A phenylalanine sits among the strands of the target, the T3SS negative regulator GrlR from an Acidobacteriota bacterium, offering its aromatic ring to a 67-residue minibinder. Every structure and outcome here is computed, and none comes from an assay.

Target sequence: MQMVDGFWTAVFKGGAGQEHGVVVFTKGKIFGGDSVHTYIGNYEGEPNIKGKIAVHQFASGPNVMGVRGDYEIEFKSEKVQDKNIEAQGQQVGNPGNRLLIRLTRQADLP

Starting binder: MNLSLIFGEAAMSALFELARFLQKIPDDDVEEEIMEEFKEELKKLGPEGLHKIVDSLVEKYKKYAEN

The two are predicted to dock like this:
């Protein structure tokens, strides 16, 4: 079990707004979503993590990065604590389109 | 934060179940296969189908899980 494994709420801030989501980290895997998107990805490293997340749009709604449809984010943590993670991400293929990520632990994995 | 406002209580329960199940899978190749299937089924059914997807995956792959 890696240090970051658990259930987290996320606040994402991008060029087109701010939204909330949920994220699970477990065994190098990422999955989660919000009311408009699903997230599926991978992370590596400890204590700092980096990875990629495939974002799939399943409903109409806001997107913090101003992107319609499916896209990928690559991210890197800047601060990792037991209950808080701060990270930055960027759209794969469009690195000027950046995302600030703040995670707050809601639960440990069972 | 109220997680049910983000993803719904049933969806959150399903994600928790998947995370718990993946912790029991020692074979990395099987784990990756589960995640690929989860990704594909989630695209087809959406988050409304999360409970069904996770239950199906757990049943299909339980023989690879450690107790």
């Amino acid at each position: 079990m890696q240090m970051v494994d658990g259930f987290w709420t996320a606040v994402f801030k991008g060029g087109a707004g701010q939204e909330h989501g949920v994220v699970v980290f477990t065994k190098g895997k990422i999955f989660g979503g919000d009311s408009v998107h699903t997230y599926i990805g991978n992370y590596e490293g400890e204590p700092n993590i980096k990875g990629k997340i495939a974002v799939h749009q399943f409903a109409s709604g806001p997107n913090v990065m101003g992107v319609r449809g499916d896209y990928e984010i690559e991210f890197k943590s800047e601060k990792v604590q037991d209950k808080n993670i701060e990270a930055q991400g960027q759209q794969v293929g469009n690195p000027g389109n950046r995302l600030l990520i703040r995670l707050t632990r809601q639960a440990d994995l069972p | 934060m109220n997680l049910s406002l983000i993803f719904g209580e049933a969806a959150m329960s399903a994600l928790f179940e998947l995370a718990r199940f993946l912790q029991k899978i020692p074979d990395d190749d099987v784990e990756e296969e589960i995640m690929e299937e989860f990704k594909e089924e989630l695209k087809k059914l959406g988050p409304e189908g999360l409970h069904k997807i996770v239950d199906s995956l757990v049943e299909k792959y339980k023989k690879y899980a450690e107790n």

The phenylalanine is target F31. The binder meets the site with an opening loop, two helices and the start of a third. Each candidate is made from the best design so far and compared with it.

Binder L15, in helix 1, rests against target F31. Is the L15Q variant predicted to be a stronger binder? No, a far weaker one, with no reliable placement on the target. A polar amide probably suits the ring less well than leucine does, and the swap is dropped.

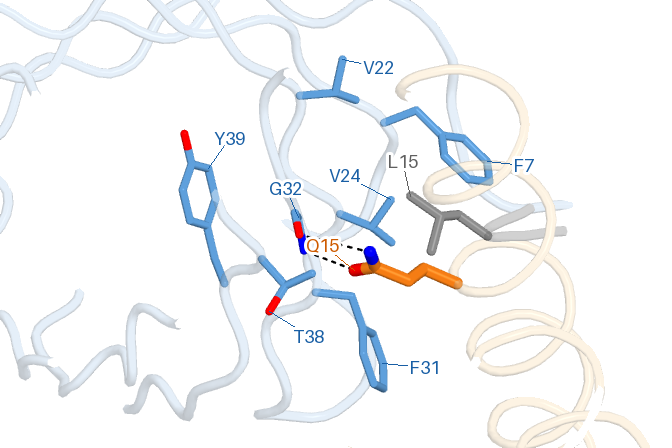
L15Q near target V22, V24 and F31, with the old side chain gray, the new one orange and target residues blue. In every panel, a dashed line is a polar contact in that particular model; the discussion ignores those that don't recur across predictions.

Binder M12, also in helix 1, touches target F7 and V22. Does M12I weaken predicted binding? No, it makes it much stronger. I12 keeps only the contact with target F7, which binder L3 now reaches too. A shorter, branched side chain may seat more neatly on this nonpolar patch. M12I is carried forward.

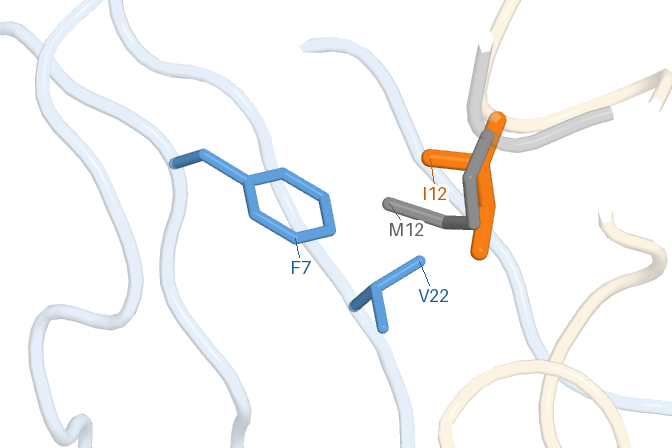
M12I beside target F7 and V22.

Binder K43, in helix 2, lies against target H56. Is predicted binding gained or reduced with K43E? Sharply reduced. The glutamate still touches H56 but brings a negative charge close to target D70, so repulsion is a likely cause. K43 stays.

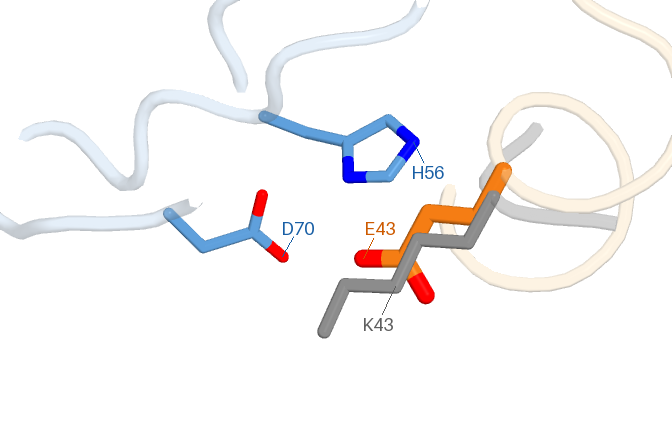
K43E with target H56 and D70.

With I12 in place, binder L15 still leans on target F31. Which way does modelled binding move with L15Q in this setting? Downward. Q15 reaches F31, but binder A19 and L22 lose touch with it, which suggests looser packing around the ring. The candidate is set aside.

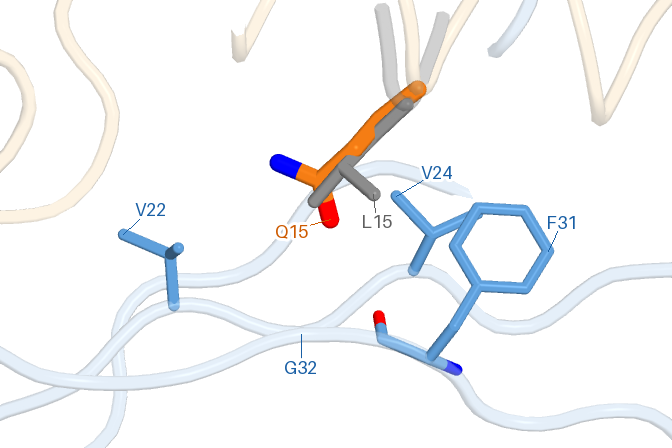
L15Q among target V22, V24, F31 and G32.

The next candidate combines I6W, S13K, L15Q and E31V. Binder I6, in the opening loop, touches target H20, G21 and D34, and its backbone hydrogen-bonds to that of S35. Binder S13 has no lasting contact, L15 meets target F31, and binder E31 lies against target K27 and K29, forming a salt bridge with K27. Is this variant expected to bind more strongly?

Yes, it is. W6 spreads across target V22, G32, G33, D34 and T38 and hydrogen-bonds to the D34 backbone. Binder K13 makes no lasting contact, Q15 stays on target F31, and V31 keeps only target K29. Glycines leave a strand's backbone exposed, which could suit a broad indole ring, but no single swap can take the credit. All four are carried forward, including the L15Q that fared poorly alone.

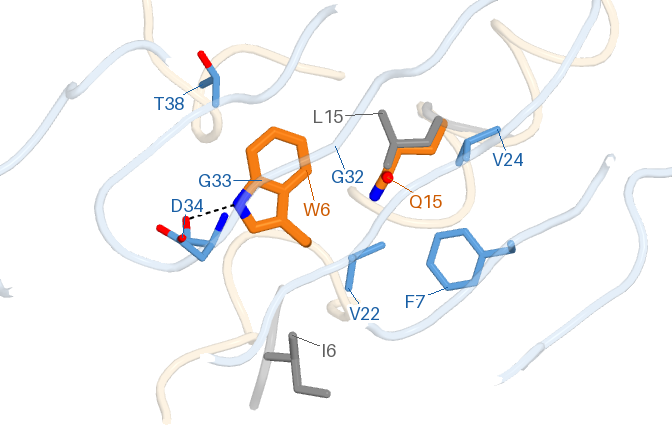
I6W and L15Q near target V22, G32, G33, D34 and T38, with the old binder laid onto the new pose.

Now take N2S, I12M, K39F and P47N together. Binder N2 grazes target S35 and I12 grazes target F7, while binder K39 rests on target I40 and P47 on target F58. Do these swaps make a weaker binder in the model? Yes, far weaker.

The binder shifts position. Its S2 has no lasting contact, M12 moves onto target G32 and G33, F39 stays on target I40, and N47 touches target H56 and hydrogen-bonds to T38. Binder W6 loses target G32 and its bond to D34. Methionine may be crowding the tryptophan, though the swaps cannot be separated. None is kept.

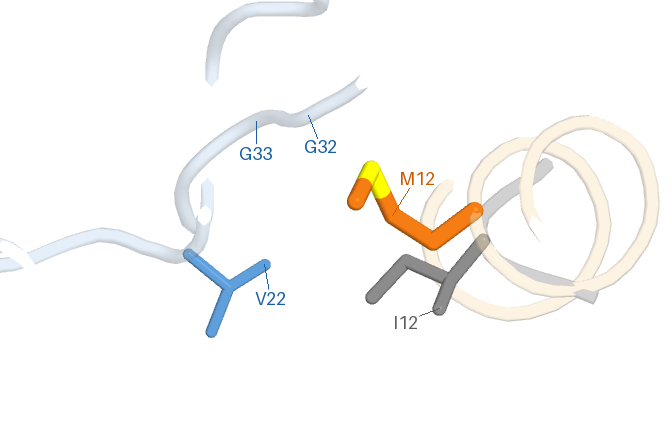
I12M near target V22, G32 and G33, with the old binder laid onto the new pose.

Another candidate makes L18M, A19Q, L22F and Q23E, all in helix 1. Binder L18 meets target F31, A19 meets target T26 and L109, L22 brushes target T26, K27 and F31, and Q23 hydrogen-bonds to T26. Is computed binding gained or reduced? Greatly reduced.

M18 stays on F31, Q19 presses against target G6, V24 and T26, and F22 lies on T26 and K27. E23 only skims target M1, T26 and K27, without the hydrogen bond. That loss or the extra bulk at position 19 could be responsible. All four are dropped.

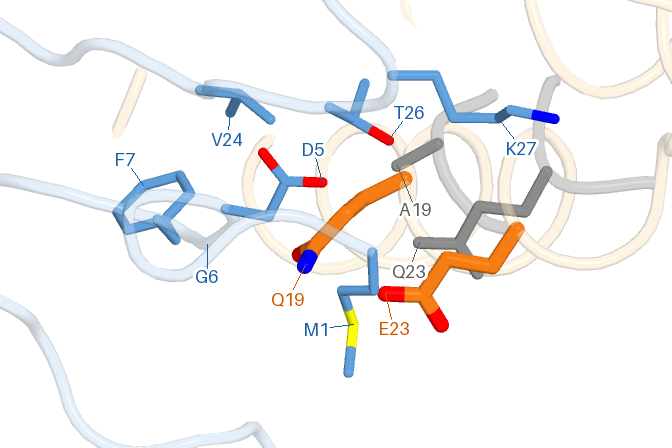
A19Q and Q23E near target D5, G6, V24, T26 and K27.

Binder E32, in helix 2, forms a salt bridge with target K29. In which direction does E32D move predicted binding? Neither, to any clear degree. The shorter aspartate makes the same bridge, and E32 is retained.

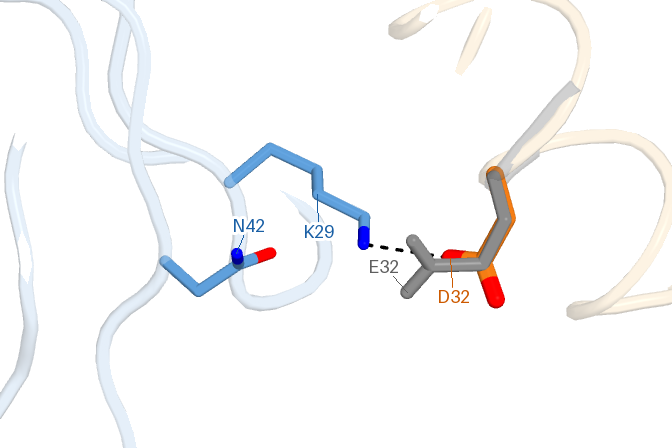
E32D with target K29 and N42.

Binder G8, in the opening loop, has no lasting contact with the target. Is G8S a stronger binder by prediction? No, it is about as good. Serine finds no partner either, so the glycine stays.

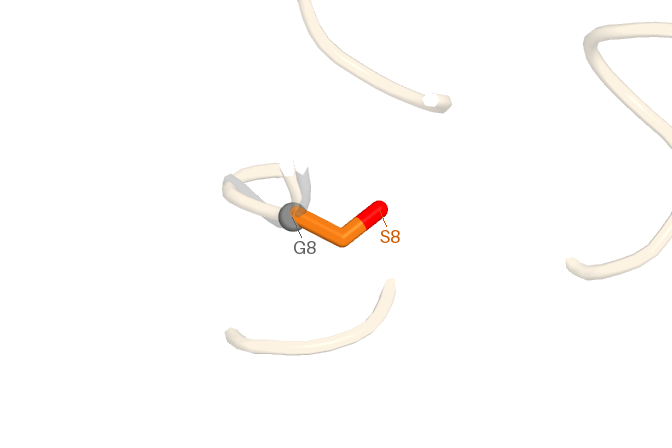
G8S, with no target residue close enough to draw.

Binder E36, in helix 2, makes no regular contact with the target. Might E36K weaken modelled binding? It comes out roughly equivalent. The lysine also stays clear, and a new hydrogen bond from binder Q23 to target D5 brings no evident benefit. The swap is not adopted.

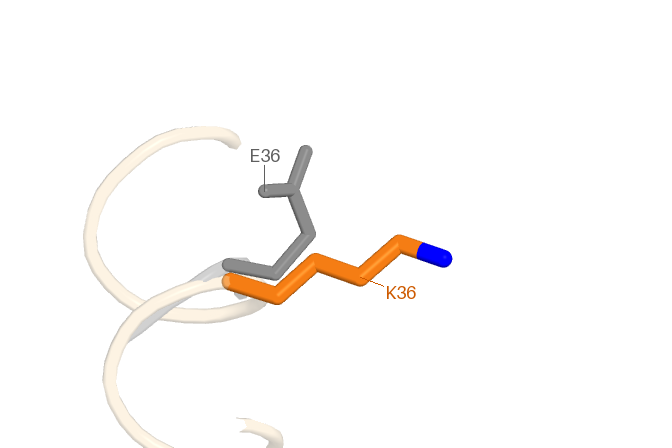
E36K, with no target residue within drawing range.

Binder L5, in the opening loop, sits against target F58. Is binding expected to be gained or reduced with L5G? Gained. Glycine makes no lasting contact, but binder W6 takes over F58, giving up target V22 and D34, while binder F7 picks up target G21 and D34. Removing the leucine seems to give the loop room and flexibility to settle its two rings. L5G joins the best design so far.

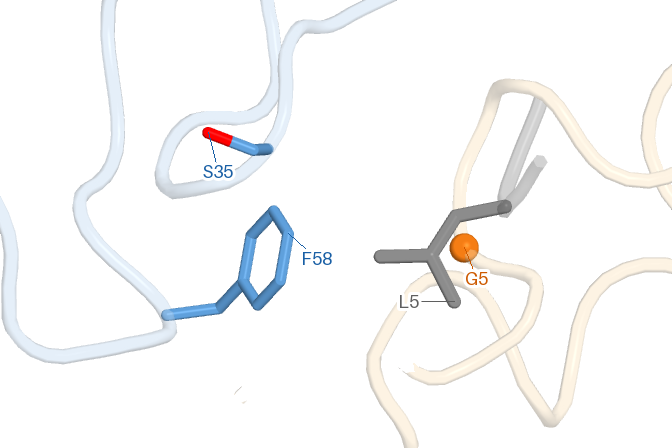
L5G near target S35 and F58.

Binder Q23 hydrogen-bonds to target T26 and lies along K27. Which way does Q23Y send predicted binding? Steeply downward, leaving no dependable pose. A rigid ring probably cannot reproduce the fit and hydrogen bond of the slender amide. Q23 stays.

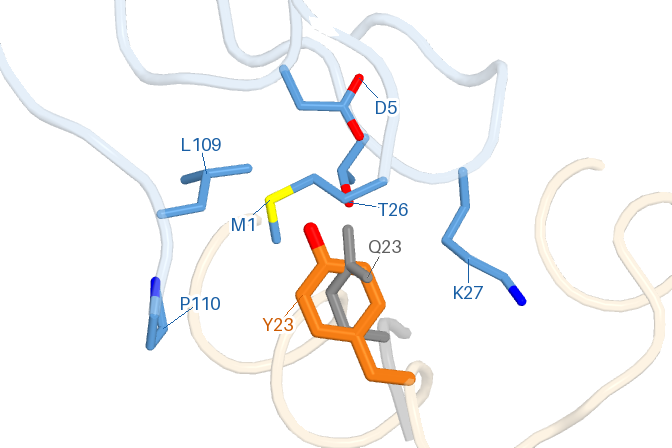
Q23Y near target D5, T26, K27 and L109, with the variant laid onto the earlier design's pose.

Binder W6 now covers target G32, G33, T38 and F58. Is the W6L variant computed to bind more strongly? No, much more weakly. Leucine moves to target H20 and G21, with a backbone hydrogen bond to S35, and binder F7 slides onto the glycines that W6 vacates. Leucine appears too small to span the original patch, and W6 is retained.

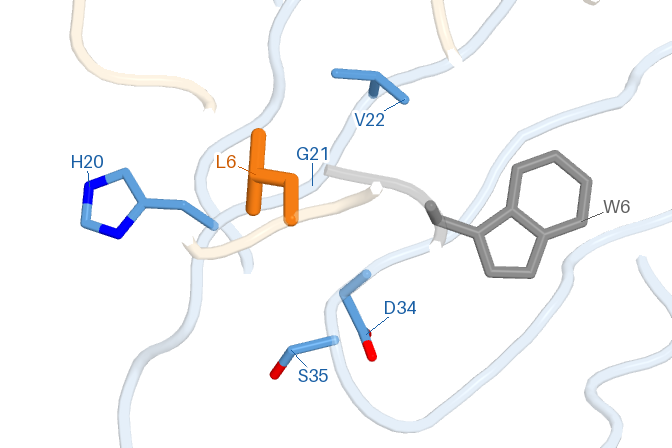
W6L near target H20, G21, D34 and S35, with the old binder laid onto the new pose.

Return to binder E32 and its salt bridge with target K29. Does reversing the charge with E32R weaken predicted binding? No, it is about level. Arginine puts a positive charge near K29, while binder M35 gains contact with target I40. The bridge apparently contributes little, and the design stays as it is.

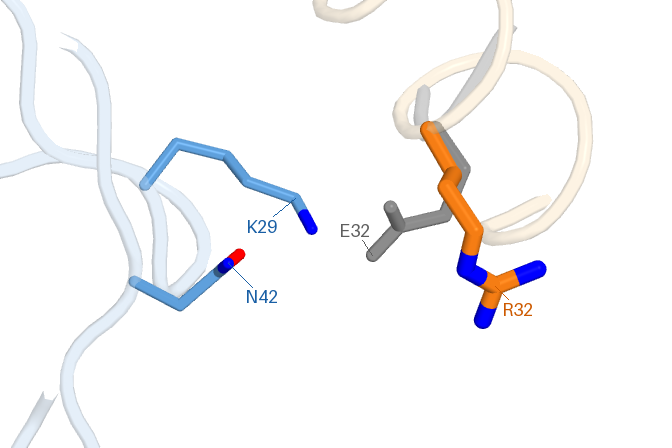
E32R beside target K29 and N42.

Consider F7Y, F16Y, L18Y and Q23M together. Binder F7 touches target G21, V22, D34 and S35, and binder F16 touches target F7, A107 and P110. L18 rests on target F31, while Q23 meets target K27 and hydrogen-bonds to T26. Is modelled binding gained or reduced? Heavily reduced, and the binder finds no convincing position. Hydroxyls at nonpolar contacts or the loss of the amide could each contribute. None of the swaps is kept.

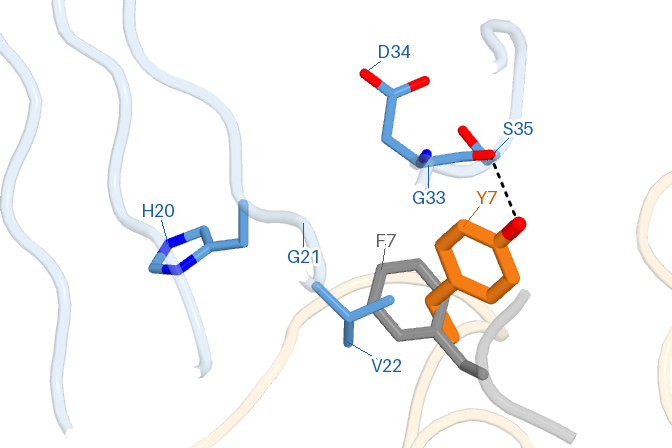
F7Y among target G21, V22, G33, D34 and S35.

Binder W6 again lies across target G32, G33, T38 and F58. What direction does predicted binding take with W6T? Far downward. Threonine holds only F58, and binder F7 again leaves target G21 for G32 and G33. As with leucine, a smaller side chain seems unable to replace the indole, so W6 stays.

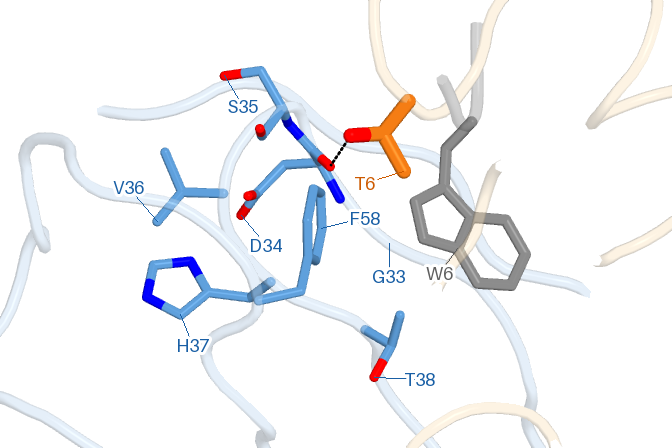
W6T near target G33, D34, S35, T38 and F58.

Binder F38, in helix 2, nestles against target F31 and I40. Is F38Y expected to be a stronger binder? No, a weaker one. Tyrosine keeps both contacts, so they alone do not explain the drop, though its hydroxyl may be unwelcome between nonpolar side chains. F38 is retained.

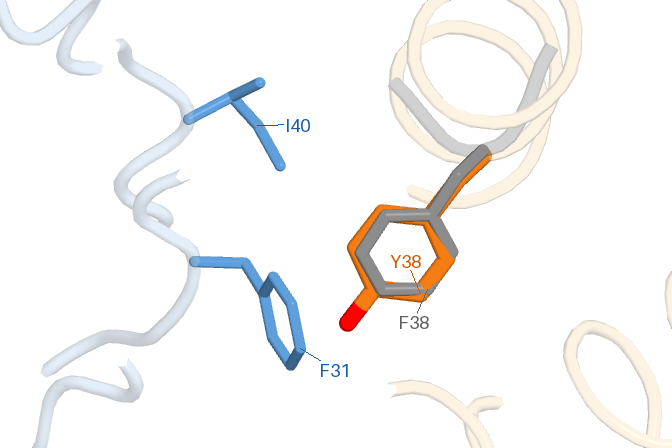
F38Y with target F31 and I40.

Binder L22, in helix 1, lightly touches target T26, K27 and F31. Does L22F weaken computed binding? No, it is much the same. The ring settles on K27, suggesting that this position has room for it, but the swap is not adopted.

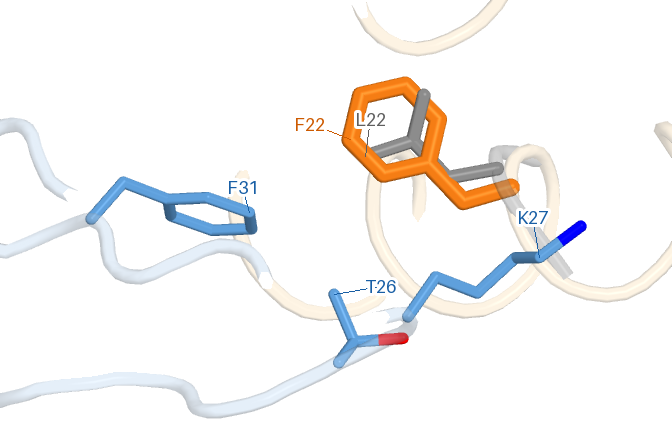
L22F near target T26, K27 and F31.

The best design overall carries L5G, I6W, M12I, S13K, L15Q and E31V. It is predicted to bind far better than the starting design, with a confidently modelled interface.

Final binder: MNLSGWFGEAAIKAQFELARFLQKIPDDDVVEEIMEEFKEELKKLGPEGLHKIVDSLVEKYKKYAEN

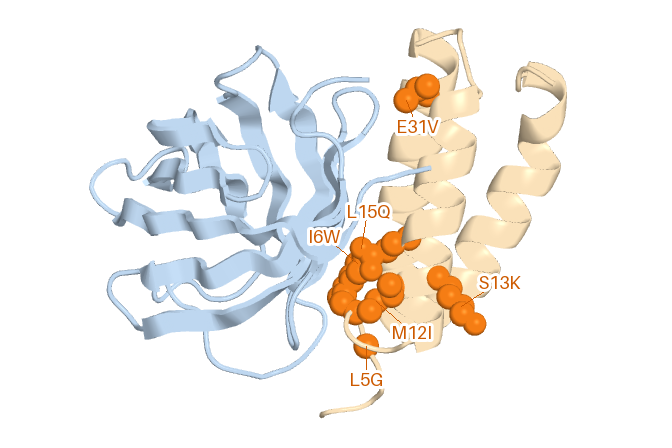
The final complex, with the target pale blue, the binder pale orange and the side chains that differ from the start as orange spheres.

For this target, the predictions favor a broad aromatic ring at binder position 6, spanning target G32, G33, T38 and F58, with glycine before it to make room. They favor isoleucine over methionine at position 12, against target F7. The best design also keeps phenylalanines at binder positions 7 and 16, near target V22 and P110 respectively, and surrounds target F31 with the nonpolar L18, M35 and F38. Binder Q15 shares that ring, but it loses to leucine in both single-swap comparisons and is no proven asset.

Among the polar contacts, the predictions favor glutamine at binder position 23, bonded to target T26, and lysine over glutamate at position 43, near target H56 and D70. Binder positions 8, 22, 32 and 36 tolerate the swaps tried there alone. The changes to avoid are a smaller side chain at 6, tyrosine at 23 or 38, and a negative charge beside target D70.